The target is a C-type lectin domain-containing protein from Otophysi: MSNEKKNWEESRQDCRNKGADLVIINSKEEQEFIGKQLGSSKAWIGLSDGDEEGKWKWVDDTPLTTEFWAKGEPNNVDEEDCAEILSLNGNFWNDHKCSHKEQWICEKRVSQ

The starting binder is a nanobody (VHH): EVQLVESGGGLVQPGRSLTLSCAASGFDITSTLQGWYRQAPGKQRELVAAIDLVMIIYADSVKGRFTISRDNAKNSIYLQMNSLRPEDTALYYCAALIPEGSVLIVYWGQGTQVTVSS

The predicted pose of the binder on its target:
């Protein structure tokens, strides 16, 4: 991955421009799979609470069910929070102000 | 261009076995991470198994029953599914995690349907 960074909305738009969207993570194994590739980096994933604070939704508008928050997260300090994956000390999510610039992860279905 | 073509799905009775195949093109599977995911109707997709050069991961629900493997010469990924259960019914996707310039992209195939019913 390169060192380029974007805020959450810019990151989502970059994915959308490539025919993709920000990644959705539904299992521990998926989390570990992605985290291995990240190394010690942080990256935006497709999860935010911007529509209603404290109510996290994926970019496909489904509610959060399976969670991988780091201990003490989300801390709800900011009113507009987005989720990032951390590969440090395991693979966990942290909430962060959506305007902060991070690396990001897309997912895309390819046709046959 | 990246392509992932799954095959081997079908209708089987509980307790039987199937082997899924994923033919990859547009990238070398030895340089990336690949996996099998599944999505049952009305549920979110979940990782079933993943493989790279050094490790293999399985979901707890399939551990001991499913085996992921690769054939580097054919640029192909496989999933051997034994002791199939009705809850294994799902659309199964091949996936690859590929760095592309400044972004990491998870690519998905179209999927192959596995239906386990009596």
């Amino acid at each position: 991955m390169s060192n380029e960074k974007k805020n959450w909305e810019e990151s989502r738009q970059d994915c959308r421009n490539k025919g993709a969207d920000l990644v959705i993570i539904n299992s521990k194994e998926e989390q570990e799979f992605i985290g291995k590739q990240l190394g010690s980096s942080k990256a935006w994933i497709g999860l935010s609470d911007g529509d209603e604070e404290g109510k996290w939704k994926w970019v496909d508008d489904t509610p959060l069910t399976t969670e991988f928050w780091a201990k003490g997260e989300p801390n709800n300090v900011d009113e507009e929070d987005c989720a990032e994956i951390l590969s440090l000390n395991g693979n966990f999510w942290n909430d962060h102000k959506c305007s902060h610039k991070e690396q990001w992860i897309c997912e895309k279905r390819v046709s046959q | 261009e990246v392509q992932l073509v799954e095959s081997g799905g079908g209708l089987v009775q509980p307790g039987r076995s199937l082997t899924l195949s994923c033919a990859a093109s547009g990238f070398d599977i030895t340089s990336t991470l690949q996996g099998w995911y599944r999505q049952a109707p009305g549920k979110q997709r979940e990782l079933v198994a993943a493989i790279d050069l050094v490790m293999i991961i399985y979901a707890d629900s399939v551990k001991g029953r499913f085996t992921i493997s690769r054939d580097n010469a054919k640029n192909s990924i496989y999933l051997q599914m034994n002791s199939l259960r009705p809850e294994d019914t799902a659309l199964y996707y091949c996936a690859a995690l590929i760095p592309e310039g400044s972004v990491l992209i998870v690519y998905w195939g179209q999927g192959t349907q596995v239906t386990v019913s009596s």

Residues are numbered sequentially along each chain, not by an antibody scheme. All structures and effects on binding described here are computed, not measured.

The site combines a helix, where the target presents E29, E30, F33, K36 and Q37, with a strand running from W104 to R109. In the starting model, binder L104 and V106 in CDR3, followed by framework W108, pair backbone to backbone with that strand and the V110 just beyond it. Binder L33, A50 and L97 gather around target F33, while framework R45 forms a salt bridge with target E107. Each design modifies the best one so far, the incumbent, and is compared with it.

## Design 1: G101L

The replacement under evaluation is G101L in CDR3, and the result is a looser predicted binder than the incumbent. Glycine only grazes target M1 and S2, whereas leucine gains a backbone hydrogen bond with S2. The contacts do not explain the decline, and glycine stays.

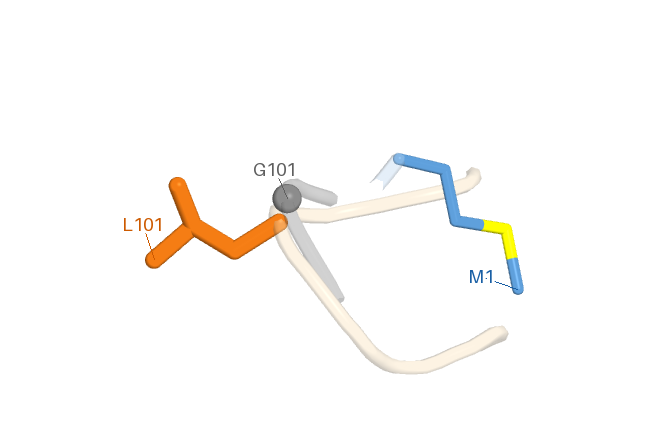
G101L beside target M1, with the old side chain in gray, the new one in orange and the target in blue. The close-ups each come from a single predicted structure, whose polar contacts are dashed; the text follows the consensus of the predictions, so the two can differ.

## Design 2: Q34L and Y107W

Q34L in CDR1 and Y107W in CDR3 are worth a look, because together they hardly move predicted binding. Position 34 remains at the fringe of target F33, and tryptophan lies against target K108 and V110 as tyrosine does. Binder Y93 loses its hold on target R109. Neither replacement is kept.

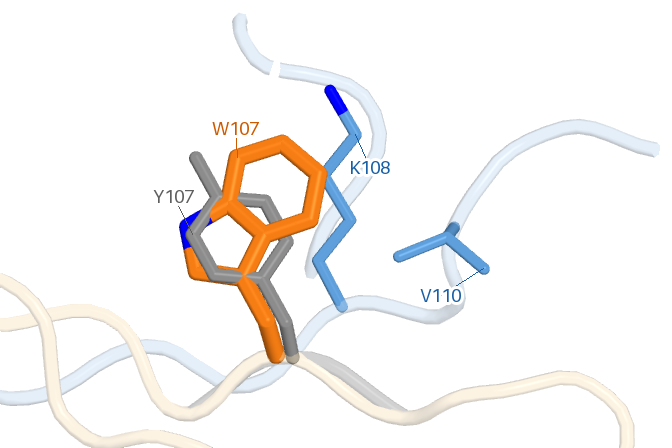
Y107W with target K108 and V110.

## Design 3: L104D

A change is made in CDR3, L104D, and the predicted outcome is a steep decline. Leucine rests against target M1, Q37 and I105 while its backbone pairs with target C106. With aspartate, the binder cannot be placed reliably. A short, charged side chain probably suits this partly nonpolar patch poorly, and leucine is retained.

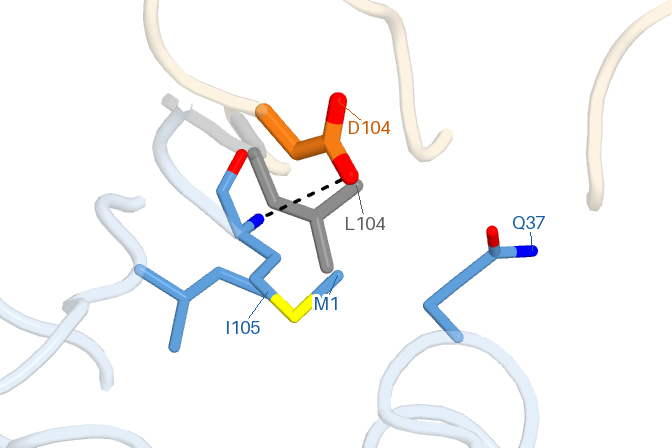
L104D with target M1, Q37 and I105.

## Design 4: S102K and V106D

Under evaluation are S102K and V106D, both in CDR3, and the binder is predicted to be far looser than the incumbent. Serine hydrogen-bonds to target E4, and valine lies against target E107 while pairing with the strand. The variant has no dependable modelled position. Repulsion between aspartate and E107 is a plausible cause, but the lysine may contribute, and both are dropped.

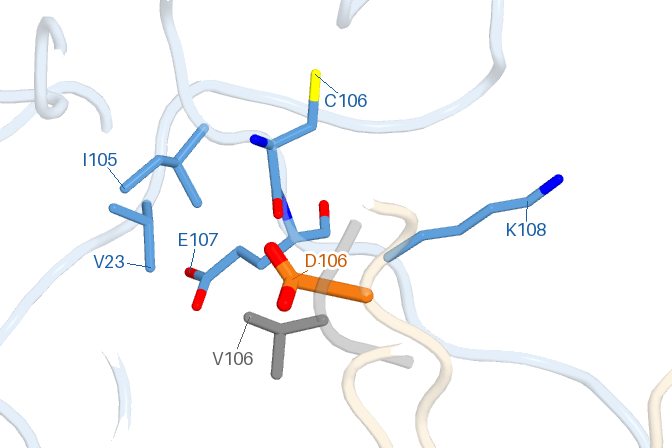
V106D, with the variant laid onto the earlier pose, among target V23, I105, C106, E107 and K108.

## Design 5: L97F

L97F in CDR3 deserves attention, because it impairs predicted binding. Phenylalanine keeps leucine's contacts with target F33 and Q37 and adds I34. Further along the loop, however, binder S102 loses its hydrogen bond to target E4, and binder V103 and L104 leave target K18 and M1, respectively. The larger ring may nudge CDR3 out of place. Leucine stays.

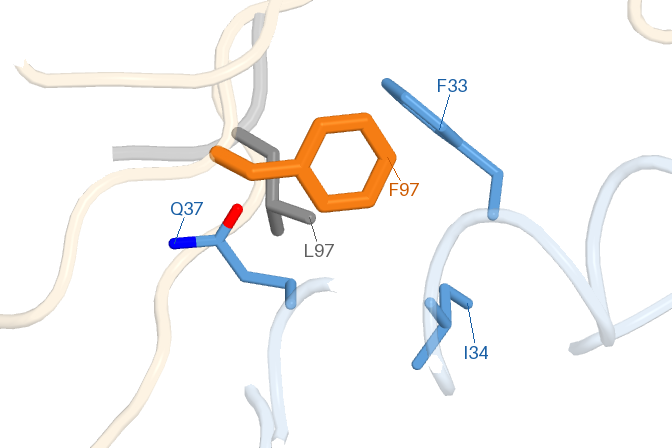
L97F with target F33, I34 and Q37.

## Design 6: I57D and V106L

Two changes are made, I57D in CDR2 and V106L in CDR3, and predicted binding improves. Isoleucine has no lasting contact, whereas aspartate forms a salt bridge with target K36. Leucine preserves valine's backbone bonds to target C106 and K108 and its contact with E107. Binder L97 gains target I34, while binder M55 and V103 lose target K36 and C106, respectively. The new charge pair is an appealing explanation, but neither replacement is tested alone. Both enter the incumbent.

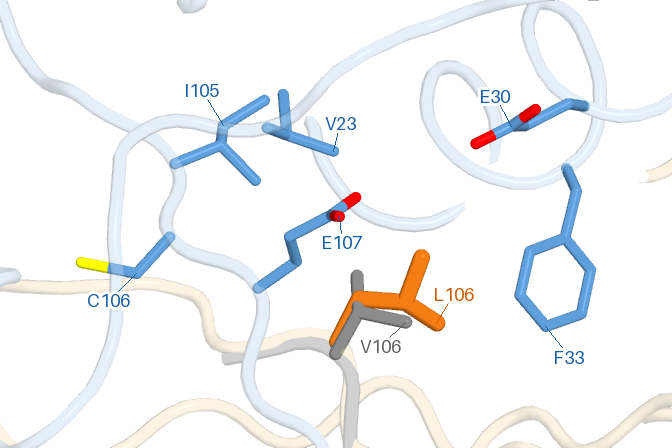
V106L among target V23, E30, F33, I105, C106 and E107.

## Design 7: L106W

Here it is L106W that is evaluated, and the modelled binder is much looser than the incumbent. Tryptophan hydrogen-bonds to target E30 and touches E107 and R109, but the binder sits differently: the backbone at 106 now pairs with target K108 and V110 instead of C106 and K108. The bulky ring seems hard to accommodate in the original arrangement, and leucine remains.

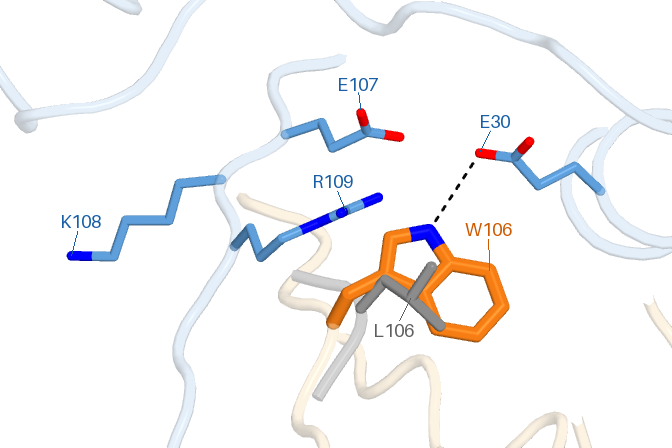
L106W, with the old binder laid onto the new pose, beside target E30, E107, K108 and R109.

## Design 8: G101S

G101S merits a look, because it leaves predicted binding about where it is. In the incumbent, glycine already makes a backbone hydrogen bond with target S2, and serine keeps it, as suits a bond that needs no side chain. Binder Q110 loses contacts with target R109 and V110 at no evident cost. Serine is not adopted.

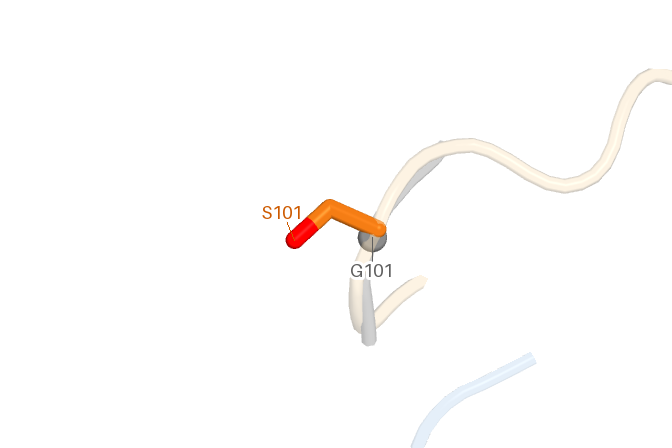
G101S, with no target residue near enough to be drawn.

## Design 9: Q34M

CDR1 receives Q34M, and the outcome for predicted binding is an improvement. Methionine, like glutamine, only brushes target F33, and the gain in contact is elsewhere, between binder L4 and target V110. An indirect effect on the binder's own packing is possible, but the contacts give no clear explanation. M34 is carried forward.

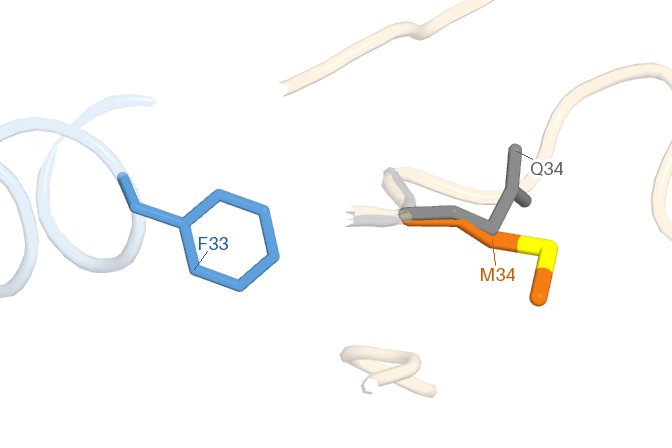
Q34M beside target F33.

## Design 10: S102R

The candidate is S102R in CDR3, and it is expected to bind more loosely than the incumbent. Serine hydrogen-bonds to target E4 and nestles against W104. Arginine still touches E4 but bonds to target S2 instead and leaves W104, while binder G101 loses its backbone bond with S2. The long side chain may fit this corner poorly despite its favorable charge. Serine stays.

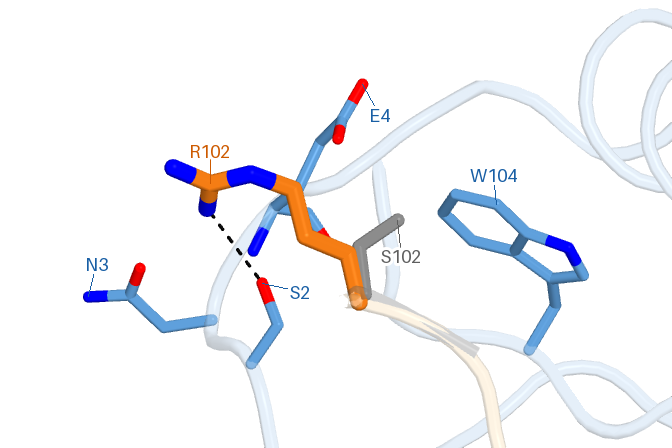
S102R with target S2, N3, E4 and W104.

## Design 11: G101M and L106E

The CDR3 pair G101M and L106E is worth examining, because it severely impairs predicted binding. Methionine loses glycine's bond with target S2 and finds no stable partner. Glutamate lies close to the like charges of target E30 and E107, and the pose changes, with backbone pairing at 106 shifted to target K108 and V110. Repulsion would also fit the V106D result, although neither acid is tested alone. The incumbent stands.

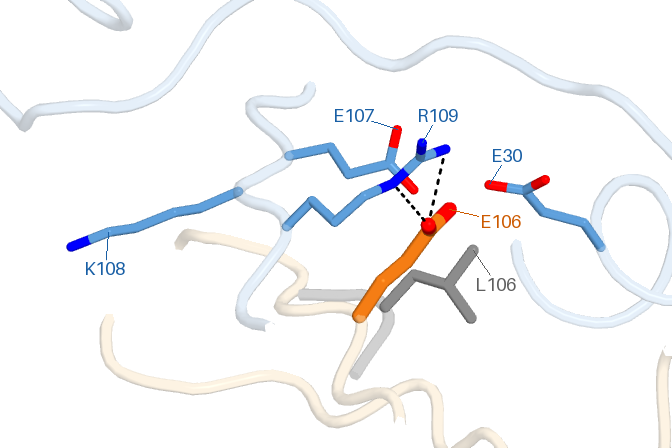
L106E, with the old binder laid onto the new pose, near target E30, E107, K108 and R109.

## Design 12: L106Y

The binder is given L106Y, and the computed outcome is a large decline. Tyrosine keeps leucine's backbone bonds and its contacts with target F33 and E107, and also reaches V23, E30 and I34. The framework gains contacts too. These additions do not account for the result, though crowding between helix and strand might. Leucine is kept.

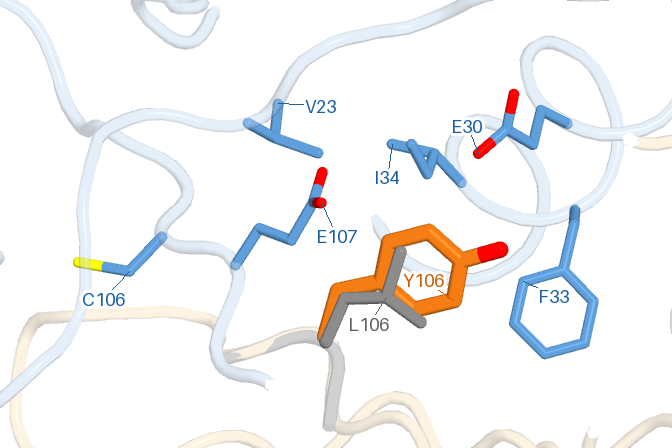
L106Y among target V23, E30, F33, I34, C106 and E107.

## Design 13: L33P

It is L33P in CDR1 that is evaluated, and the result is a tighter predicted binder than the incumbent. Leucine touches target F33 and K36, whereas proline touches F33 and Q37. Binder D52 gains a salt bridge with target K36, while binder L4 and L104 lose target V110 and Q37, respectively. The compact proline may leave the lysine room to meet the aspartate. P33 joins the incumbent.

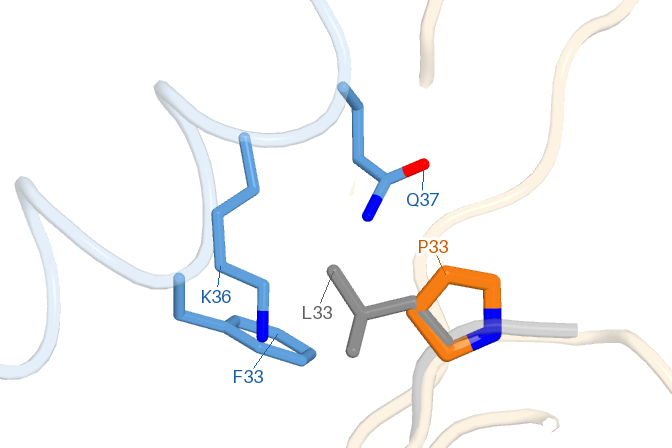
L33P with target F33, K36 and Q37.

## Design 14: S102G

S102G is of interest, because it scarcely moves predicted binding. Glycine gives up the hydrogen bond to target E4 and only skims M1 and S2. Binder G101 also loses its bond to target S2, and binder V103 slips from target K18 and C106. These contacts appear dispensable here, but with no gain, serine stays.

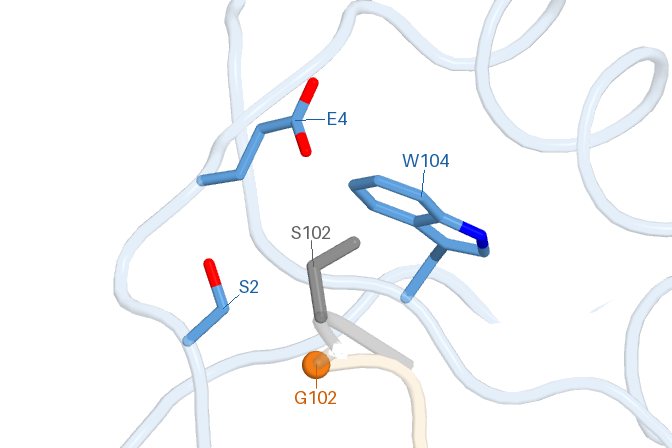
S102G with target S2, E4 and W104.

## Design 15: L106W

L106W is made again, now in the presence of P33 and M34, and predicted binding falls sharply. This time tryptophan keeps leucine's pairing with target C106 and K108 and lies against F33 and E107. However, framework Y37 and Q44 lose hydrogen bonds to target E30 and N26, and binder L47 leaves target F33. The ring's bulk appears to be absorbed at the framework's expense, and it is not kept.

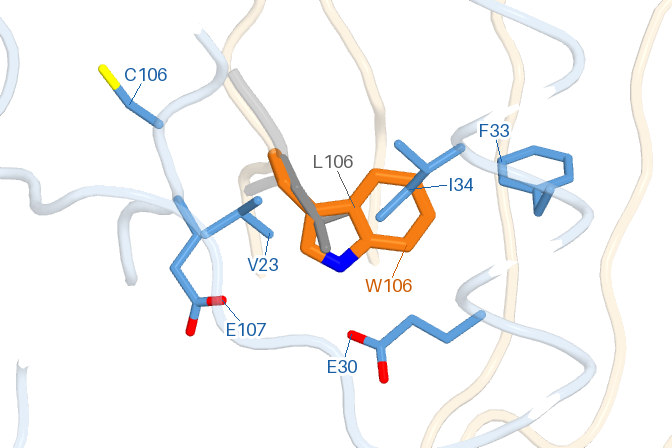
L106W among target V23, E30, F33, I34, C106 and E107.

## Design 16: D52E and V103L

The replacements evaluated are D52E in CDR2 and V103L in CDR3, and the predicted binder is far looser than the incumbent. Glutamate trades aspartate's salt bridge with target K36 for a hydrogen bond to Q37. Leucine keeps valine's contacts with target K18, W104 and C106, while binder G101 loses its bond to target S2. The lost salt bridge may matter, but the two effects cannot be separated. Both replacements are discarded.

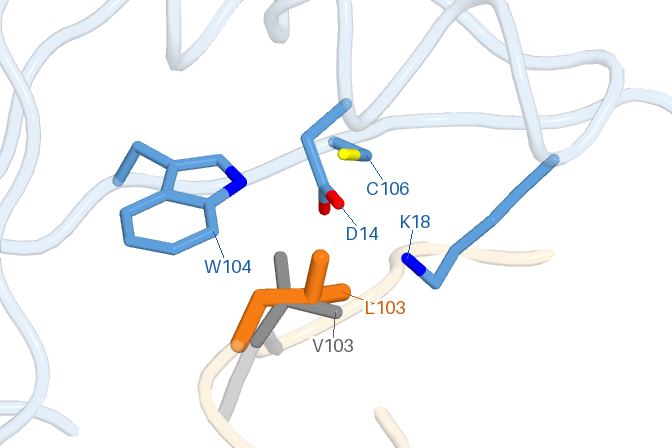
V103L with target D14, K18, W104 and C106.

## Design 17: L97I

L97I is worth a look, because it leaves modelled binding essentially unchanged. Isoleucine covers target F33, I34 and Q37 as leucine does, suggesting that either aliphatic shape fits. Binder L104 regains target Q37, while binder G101 and V103 lose their links to target S2 and C106. The incumbent keeps leucine.

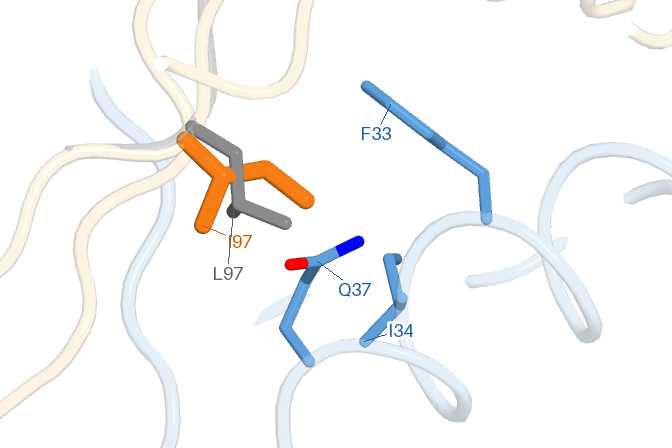
L97I beside target F33, I34 and Q37.

## Design 18: G101T

A change is made in CDR3, G101T, and the predicted outcome is no appreciable change. Threonine maintains glycine's backbone bond with target S2, although binder S102 loses its hydrogen bond to target E4. A small polar residue again seems tolerated, and glycine stays.

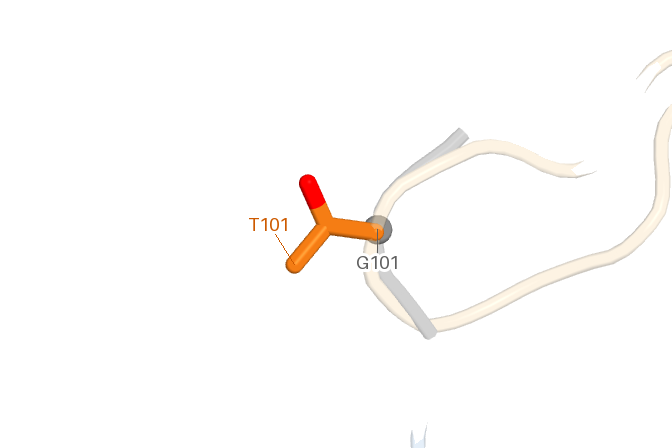
G101T, with no target residue close enough to show.

## What the target wants

The best design overall is design 13, which carries L33P, Q34M, I57D and V106L and is predicted to bind far better than the start, with a confidently modelled interface: EVQLVESGGGLVQPGRSLTLSCAASGFDITSTPMGWYRQAPGKQRELVAAIDLVMIDYADSVKGRFTISRDNAKNSIYLQMNSLRPEDTALYYCAALIPEGSVLILYWGQGTQVTVSS

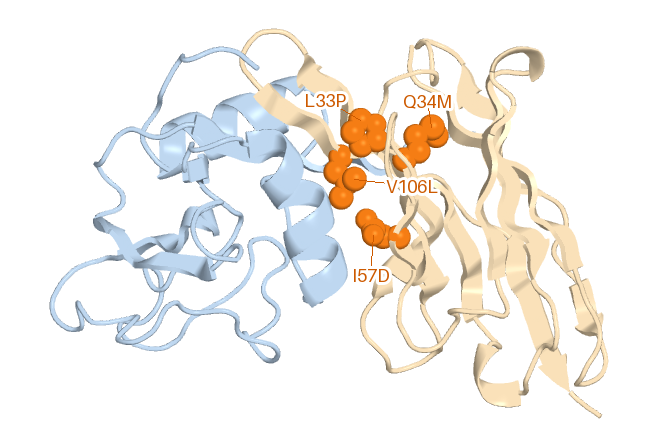
The whole final complex, with the target in pale blue, the binder in pale orange and the side chains that differ from the start as orange spheres.

The predictions favor a binder whose positions 104, 106 and 108 pair with the target strand, supported by framework Y37 at target E30 and R45 at target E30 and E107. They favor leucine at 104 and a moderate aliphatic side chain, leucine or valine, at 106. Against the helix around target F33, they favor proline at binder 33 and leucine or isoleucine at 97, with aspartates at 52 and 57 facing target K36, although neither aspartate's contribution is isolated. Methionine at binder 34 helps for unclear reasons. Small residues suffice at binder 101 and 102.

The replacements to avoid, on these predictions, are aromatic rings at binder 106 and, less severely, phenylalanine at 97, even when they add contacts. The same goes for aspartate at 104, leucine at 101 and arginine at 102. Acids at 106, near target E30 and E107, and the lengthening of binder D52 or V103 are also suspect, though they are seen only in paired replacements.